The target was immunity protein 26 of a polymorphic toxin system from Flavobacteriaceae.

Target sequence: MKSPLNIEIIENNGGGHNDLLFEIPKLIGQQKFDTYYFALAIEPKHGIAEIKNAVARLIDSWNKKQAELKNGQVIYLPIDFSDQYTGCLRVEKKNDLTLSYGFSRREGWRGDPMNPVDYFESITDFNSINEKSITVNQLEFEKCLTEIIEKLKSK

Starting minibinder sequence: GEKIYVKDISKETMLKKLREAKEKGLAVLFYIETKRGVQIYIAEVIDVSVDKKGHIFIANEIVYEYDEEKGEFVEDNPKPFYPDHIVAFIILD

Predicted complex (target, then binder):
């Protein structure tokens, strides 16, 4: 059974690079993002469990914000925190959710990735990576995010 | 192709050349200024657009980054390049 979105954290000895697996099978193939800026936002001495928890806090923030959407509203859910851009999922509500993936020039190091409120409604320069978008049921999206959070917090 | 420094050309010329590369299916080698210094990428350009404020966005697929420790290009994610970060580029023909 395929989720609309998958997130996984792996151990690769890369210092917080290429260890956040992200995919939306119907939209964008698997990407290898970084947990580096999550690691900088938590205690210096931490293990993979703390990194997973930090990412889970991001996804929890996504879930709370998307649940507040009203028809016609758009939010940006950041995930690829990079030096020179932030990769974001754009979510537009028109009964269901329309998802697309793209980028903002907002530098991913400037904030707290576990408290992404500055991205949700404040991105003004979003550019999609391509012309693709998908529609997902909001309750199914919410369930998907909840399951990702539970998976990240499990041992 | 020849190395083209972004500071030496107009935004219109950059757009034209990158759109031609996209249309012809030609890869592009980019020199990108980052916090780690200048990084080298080889990418296939999939979109070159200008937003309402005139800012150029370059979306890239099939991205490879030069890894100096390995001495080779390694696969990287699709990513944007923005003109003010691009030092130079070479259209690979």
């Amino acid at each position: 059974m395929k989720s609309p979105l998958n997130i996984e954290i792996i151990e690769n000895n890369g210092g917080g690079h290429n260890d956040l697996l992200f995919e939306i099978p119907k939209l964008i193939g698997q990407q290898k993002f970084d947990t580096y800026y999550f690691a900088l936002a938590i205690e210096p001495k931490h293990g993979i469990a703390e990194i997973k928890n930090a990412v889970a806090r991001l996804i929890d923030s996504w879930n709370k914000k998307q649940a507040e959407l009203k028809n016609g509203q758009v939010i940006y859910l950041p995930i690829d925190f990079s030096d020179q851009y932030t990769g974001c999922l754009r979510v537009e509500k028109k009964n269901d959710l329309t998802l697309s993936y793209g980028f903002s020039r907002r530098e991913g190091w400037r904030g707290d990735p576990m408290n992404p409120v500055d991205y949700f409604e404040s991105i003004t320069d979003f550019n999609s990576i391509n012309e693709k978008s998908i529609t997902v049921n909001q309750l199914e999206f919410e369930k998907c995010l909840t399951e990702i959070i539970e998976k990240l917090k499990s041992k | 192709g020849e190395k083209i420094y972004v500071k030496d050309i107009s935004k219109e010329t950059m757009l034209k050349k990158l759109r031609e590369a996209k249309e012809k299916g030609l890869a592009v080698l980019f020199y990108i200024e980052t916090k780690r210094g200048v990084q080298i990428y080889i990418a296939e350009v999939i979109d070159v657009s200008v937003d309402k404020k005139g800012h150029i966005f370059i979306a890239n697929e099939i991205v490879y980054e030069y890894d100096e420790e390995k001495g080779e290009f390694v696969e990287d994610n699709p990513k944007p390049f923005y003109p003010d970060h691009i030092v130079a580029f070479i259209i690979l023909d």

Every structure and outcome described here was predicted by computation, and none was measured.

The first round changed the binder by N60->V + K79->F + P80->L + H85->Q, a combination expected to hurt greatly. In the starting design, K79 and P80 lay against the target's Y85, with P80 also meeting its F103, while the binder's H85 rested on target Q84 and its N60 grazed target I129. The variant could not be placed reliably on the target. Disturbing the fit against the two aromatic rings was one possible cause, and the starting sequence remained the working design.

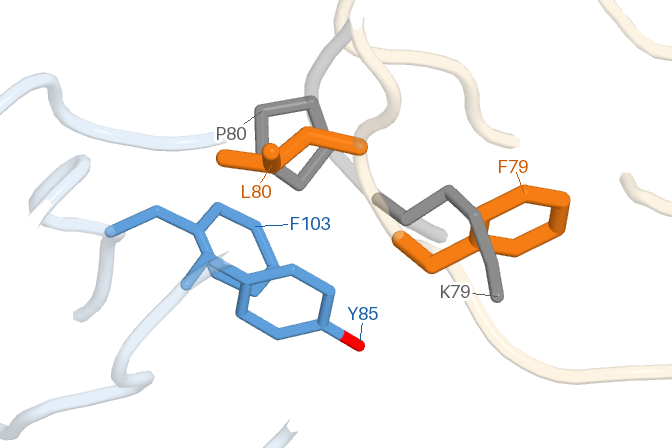
Binder changes P80->L and K79->F beside target Y85 and F103, with old side chains in gray, new ones in orange and target residues in blue. In every panel, a dashed line is a polar contact in that particular model; the text follows the consensus of the predictions, so the two can differ.

Next came P78->V, which was expected to help. The proline, in a binder loop, had leaned on the target's Q31 and I129. Valine touched target Q31 and F103 and added a backbone hydrogen bond to Q31. Proline has no amide hydrogen and restricts the backbone, so replacing it plausibly let the loop pair with the target strand. V78 entered the working design.

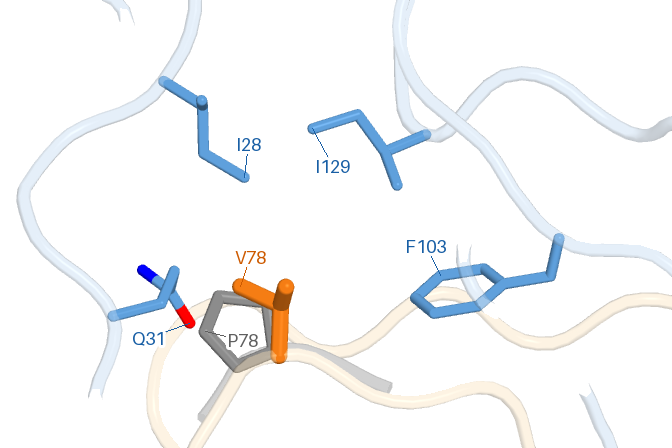
Binder change P78->V with target I28, Q31, F103 and I129.

In round three, E33->S + K35->Y + P80->L + H85->R was expected to hurt severely and was dropped. The binder's E33 had formed a backbone hydrogen bond to target Q84, which its H85 also touched. Binder K35 had lain against target D83 and W109, and binder P80 against target Y85 and F103. No dependable complex emerged. As in the first round, positions 80 and 85 had changed together, casting suspicion on both without isolating either.

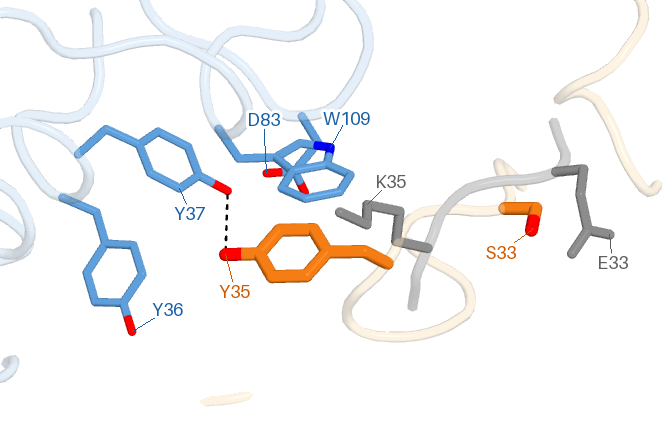
Binder changes K35->Y and E33->S near target Y36, Y37, D83 and W109.

The fourth round tried K35->M + F57->L + A59->W + D84->E, and this was expected to hurt badly. Besides altering binder K35, it removed the ring that met the target's F103 and N127, lengthened the acid paired with its R105, and put a bulky tryptophan where alanine had only brushed its I129. Crowding was conceivable, but the variant had no trustworthy placement in which to check it. The working design stood.

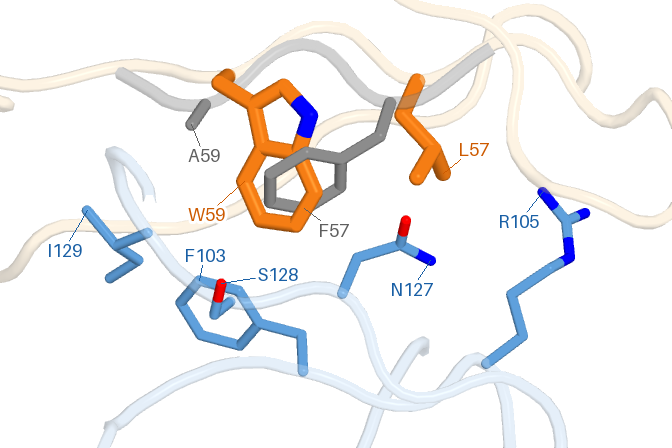
Binder changes F57->L and A59->W with target F103, R105, N127, S128 and I129.

I46->M + P80->A + Y82->V + D84->L followed and was expected to hurt a great deal. The binder's I46 had hardly reached target I129, but its P80 had covered target Y85 and F103, and its Y82 and D84 had held target R105 by packing and a salt bridge. Valine and leucine offer an arginine neither an aromatic face nor a negative charge, which may be partly why no convincing complex was found. These changes were discarded.

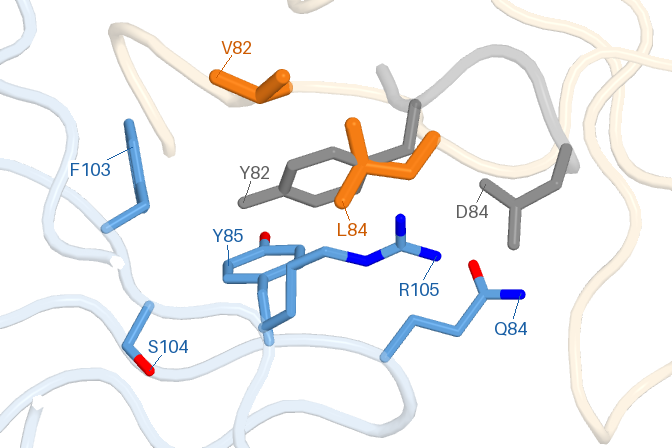
Binder changes Y82->V and D84->L, overlaid on the earlier design's pose, with target Q84, Y85, F103, S104 and R105.

Round six took K35->Y alone, and it was expected to help. Lysine in this binder loop had contacted the target's D83 and W109. Tyrosine kept the first contact and exchanged the second for target E107, against which it both packed and hydrogen bonded. A rigid ring tipped with a hydroxyl apparently suited this acidic patch. Y35 was carried forward, and now looked an unlikely sole cause of the result in round three.

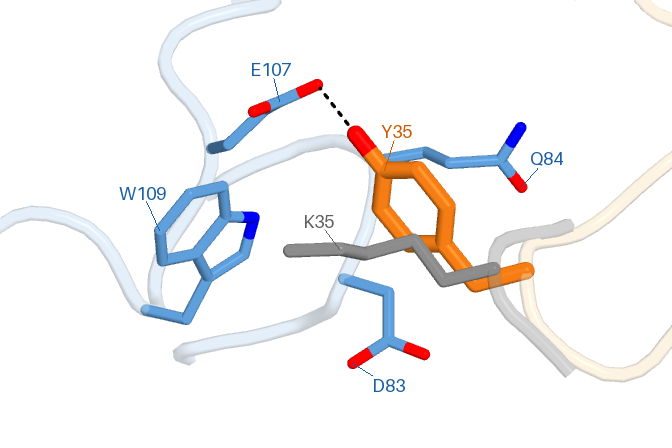
Binder change K35->Y among target D83, Q84, E107 and W109.

The pair L29->E + I40->T, in the binder's first two strands, was expected to help and was adopted. Neither position had a consistent target contact before or after. Elsewhere, the binder's I46 and D47 gained hydrogen bonds to target N130, while its F57 lost contact with target F103 and N127 and its A59 with target I129. The effect was presumably indirect, perhaps an adjustment of the binder's sheet, and the contacts did not reveal which change mattered.

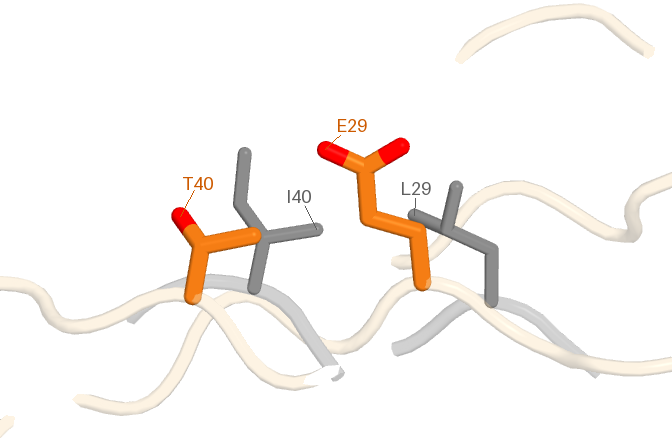
Binder changes L29->E and I40->T, with no target residue near enough to draw.

In round eight, E33->N + D76->N + D84->E + H85->N was expected to make little difference. The binder's N33 kept the backbone hydrogen bond to target Q84, and its E84 kept the salt bridge to target R105. Position 76 stayed at the fringe, while N85 gave up the histidine's hydrogen bond to target Q84. Binder Y82 gained hydrogen bonds to the target backbone as binder S49 and V50 lost theirs to target N127. Gains and losses may have balanced, and the working design was retained.

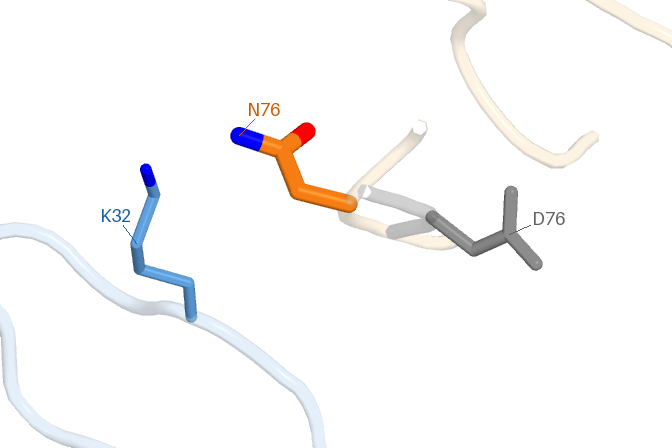
Binder change D76->N beside target K32.

The ninth round, K53->R + E75->K + N77->D + H85->K, was expected to hurt substantially and was set aside. Reversing the charge at binder position 75 removed a salt bridge to target K32, although D77 still bonded to that residue's backbone. The binder's K85 lost the hydrogen bond to target Q84, its R53 no longer reached target R105, and hydrogen bonds to target N127 disappeared. Added positive charge probably sat poorly near the target's K32 and R105, though no single change could be blamed.

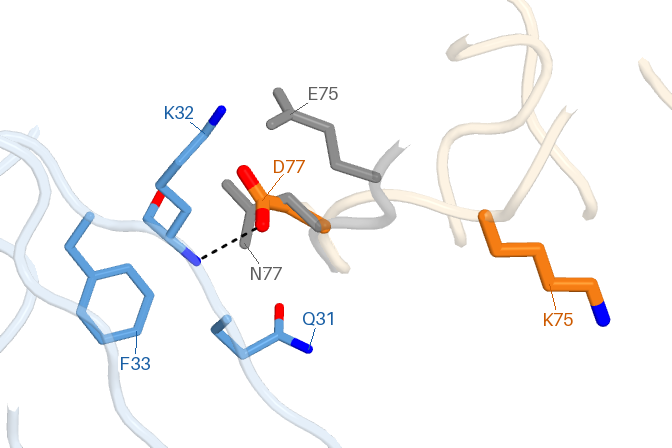
Binder changes N77->D and E75->K with target Q31, K32 and F33.

Round ten introduced V50->Q + V78->K + K79->F + P80->V, which was expected to hurt heavily. The binder's V50 had made a backbone hydrogen bond to target N127. Between them, binder V78 and P80 had covered the target's Q31, Y85, F103 and I129, with K79 only lightly involved. The variant found no reliable position and was rejected. Placing a charged lysine against this largely nonpolar surface while also removing the proline was a plausible cause.

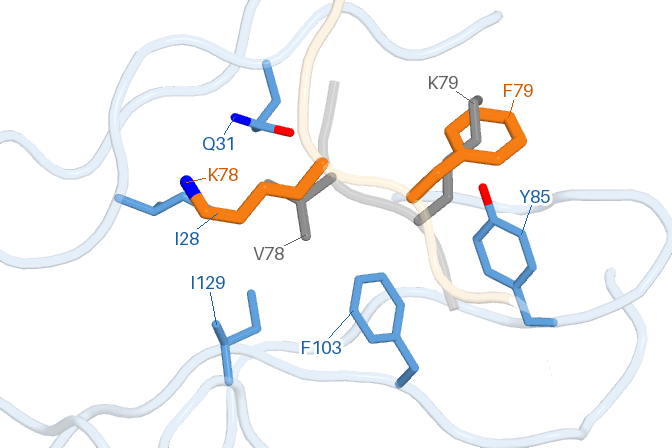
Binder changes V78->K and K79->F, overlaid on the earlier design's pose, with target I28, Q31, Y85, F103 and I129.

Then came M14->L + V45->D + D47->N + E72->R, a set expected to help. Only position 47 steadily touched the target, where aspartate had bonded to the backbone of N130 and asparagine now bonded to that of I129. The binder shifted, bringing its Y35 against target D83 and its F57 back against target F103 and N127, at the cost of hydrogen bonds from its I46 and S49. The new seating may have been the benefit. All four changes joined the working design, their separate contributions unknown.

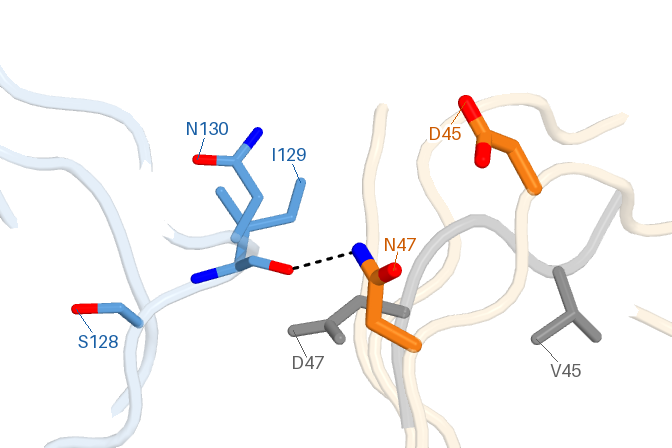
Binder changes D47->N and V45->D near target S128, I129 and N130.

E33->D, in round twelve, was expected neither to help nor to hurt. The shorter acid made the same backbone hydrogen bond to target Q84, as asparagine had earlier. A bond made through the main chain need not depend much on the side chain, which could explain the tolerance. The working design kept E33.

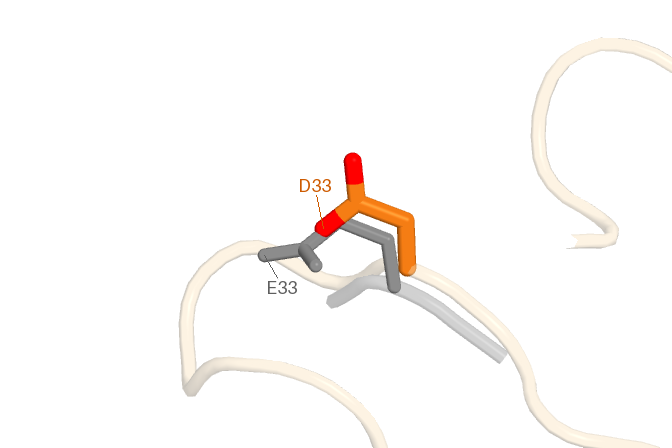
Binder change E33->D, with no target residue close enough to be shown.

The thirteenth round tested Y82->E, which was expected to hurt. Tyrosine had lain against the target's R105, and glutamate formed a salt bridge with it instead. Meanwhile the binder's D84 lost its own salt bridge to that arginine, and its H85 lost a hydrogen bond to it. The new acid seemed to displace existing partners while sacrificing the ring's packing, so Y82 stayed.

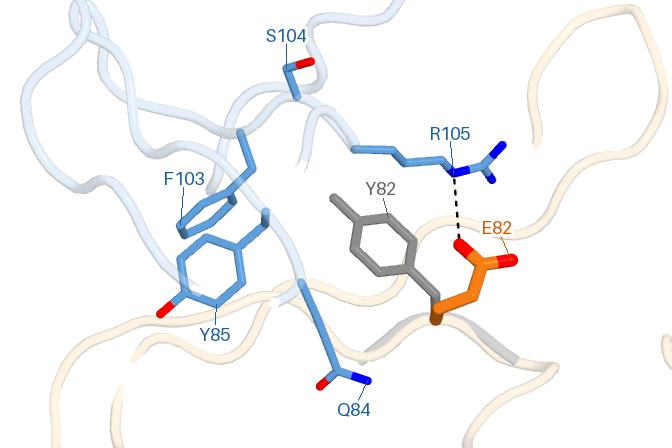
Binder change Y82->E with target Q84, Y85, F103, S104 and R105.

Together, T13->I + Y35->R + N77->S + V78->P were expected to hurt, and none was kept. The binder's R35 met target W109 but lacked the tyrosine's hydrogen bond to target E107. Its S77 touched only target F33, whereas asparagine had spanned target Q31 to F33 and bonded to the backbone there. Proline at 78 lost the backbone bond to target Q31. With position 13 away from the interface, these missing hydrogen bonds offered the likeliest explanation.

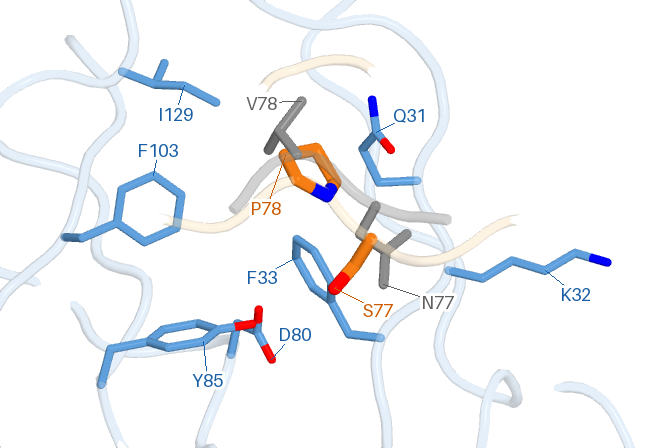
Binder changes V78->P and N77->S with target residues including Q31, K32, F33, F103 and I129.

In round fifteen, N47->Q + A59->R + N77->A + P80->A was expected to hurt sharply. The binder's Q47 lost the bond to target I129, and its A77 lost the bond to target K32. Binder R59 pressed against target F103 and I129, while A80 retained the proline's partners. The binder moved, gaining contacts around target D83 and Q84 but pulling its E61 away from target I129 and N130. Arginine may have been too large for the alanine's space, although the lost bonds could matter as much. The working design was unchanged.

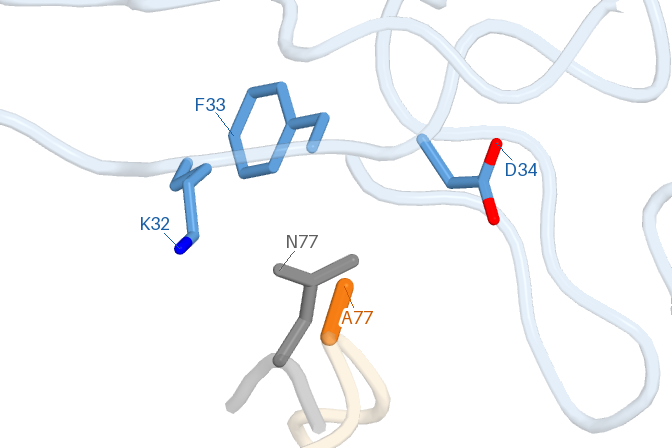
Binder change N77->A, with the old binder overlaid on the new pose, beside target K32, F33 and D34.

Tried alone, K53->R was expected to have essentially no effect and was not adopted. Neither side chain in this binder loop held a lasting target contact. The binder's F57 slipped off target F103 without evident cost. This suggested that the other changes had done the damage in round nine, though the binder had shifted since then.

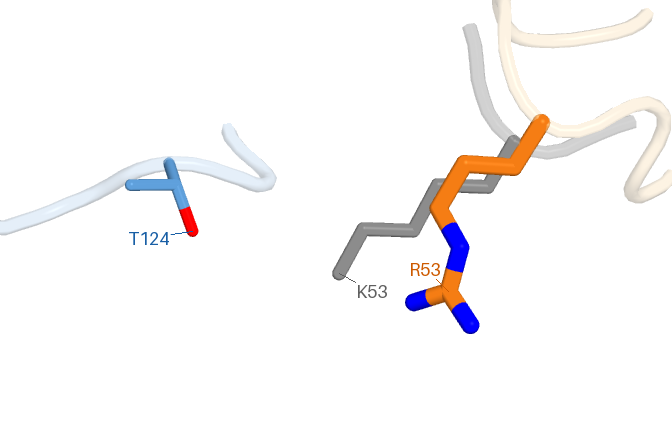
Binder change K53->R near target T124.

Round seventeen made the single reversal V78->P, and it was expected to hurt. Proline touched the target's Q31 and I129 just as valine did, but the backbone hydrogen bond to Q31 vanished. Mirroring round two, this supported the inference that valine's advantage lay mainly in its backbone. V78 was retained.

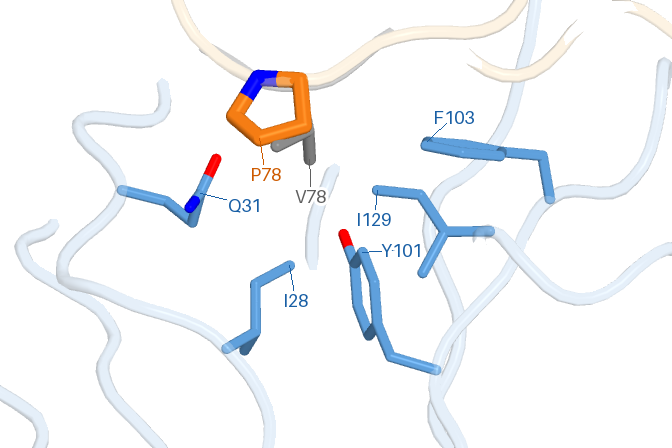
Binder change V78->P with target I28, Q31, Y101, F103 and I129.

F57->Y, in the binder's fourth strand, was expected to hurt and was left out. Phenylalanine had rested on the target's F103 and N127. Tyrosine stayed on target N127 and gained hydrogen bonds to the backbone of that residue and S128, but left F103. Losing that contact had been harmless in round sixteen, so the contacts did not fully explain the outcome. The new bonds may not have repaid the cost of taking the hydroxyl out of water.

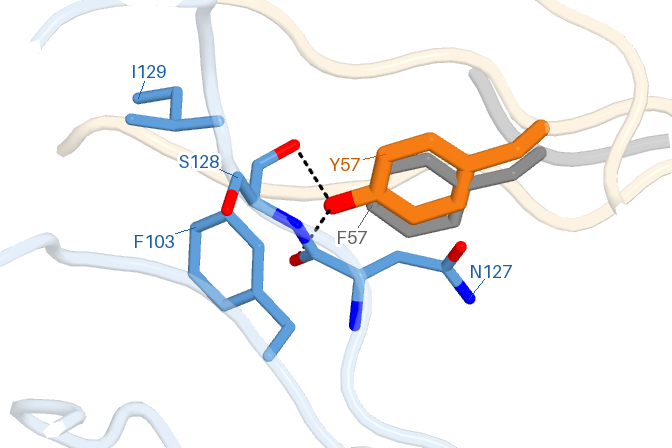
Binder change F57->Y with target F103, N127, S128 and I129.

The best design overall was the working design from round eleven, predicted to be far better than the start. It carried M14->L + L29->E + K35->Y + I40->T + V45->D + D47->N + E72->R + P78->V, and its interface was modelled with confidence.

Final sequence: GEKIYVKDISKETLLKKLREAKEKGLAVEFYIETYRGVQTYIAEDINVSVDKKGHIFIANEIVYEYDEEKGRFVEDNVKPFYPDHIVAFIILD

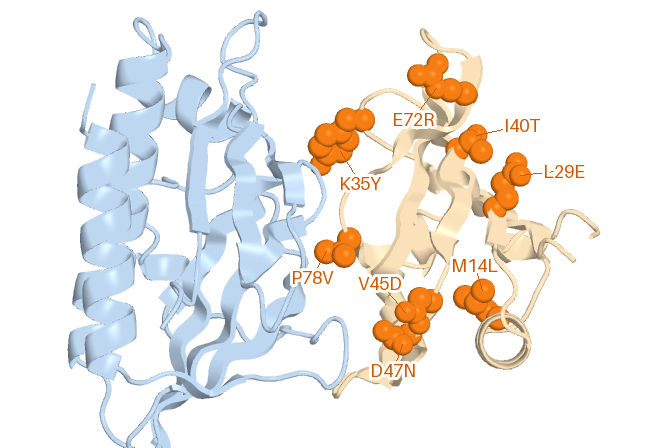
The whole final complex, with the target in pale blue, the binder in pale orange and side chains that differ from the start as orange spheres.

The predictions favored a binder that hydrogen bonded to the target's Q31 and K32 through N77 and a small nonpolar residue with a free backbone amide, here valine, at 78. They also favored tyrosine at 35 against target D83 and E107, and phenylalanine at 57 against target F103 and N127. Around target R105, they preferred the binder's aromatic Y82, accompanied by an acid at 84 and by H85, which also bonded to target Q84. Single changes supported the choices at 35, 57, 78 and 82. Support for binder P80 on target Y85 and F103, and for a small A59 and a polar N47 at target I129, came only from grouped changes. Binder E61, never varied, met target I129 and N130, and binder position 33 tolerated similar polar side chains.

The predictions disfavored proline at binder position 78, a hydroxyl on the ring at 57, and a competing acid at 82. More tentatively, they argued against replacing P80, adding bulk at 59, shortening N77, or bringing positive charge toward the target's K32 and R105.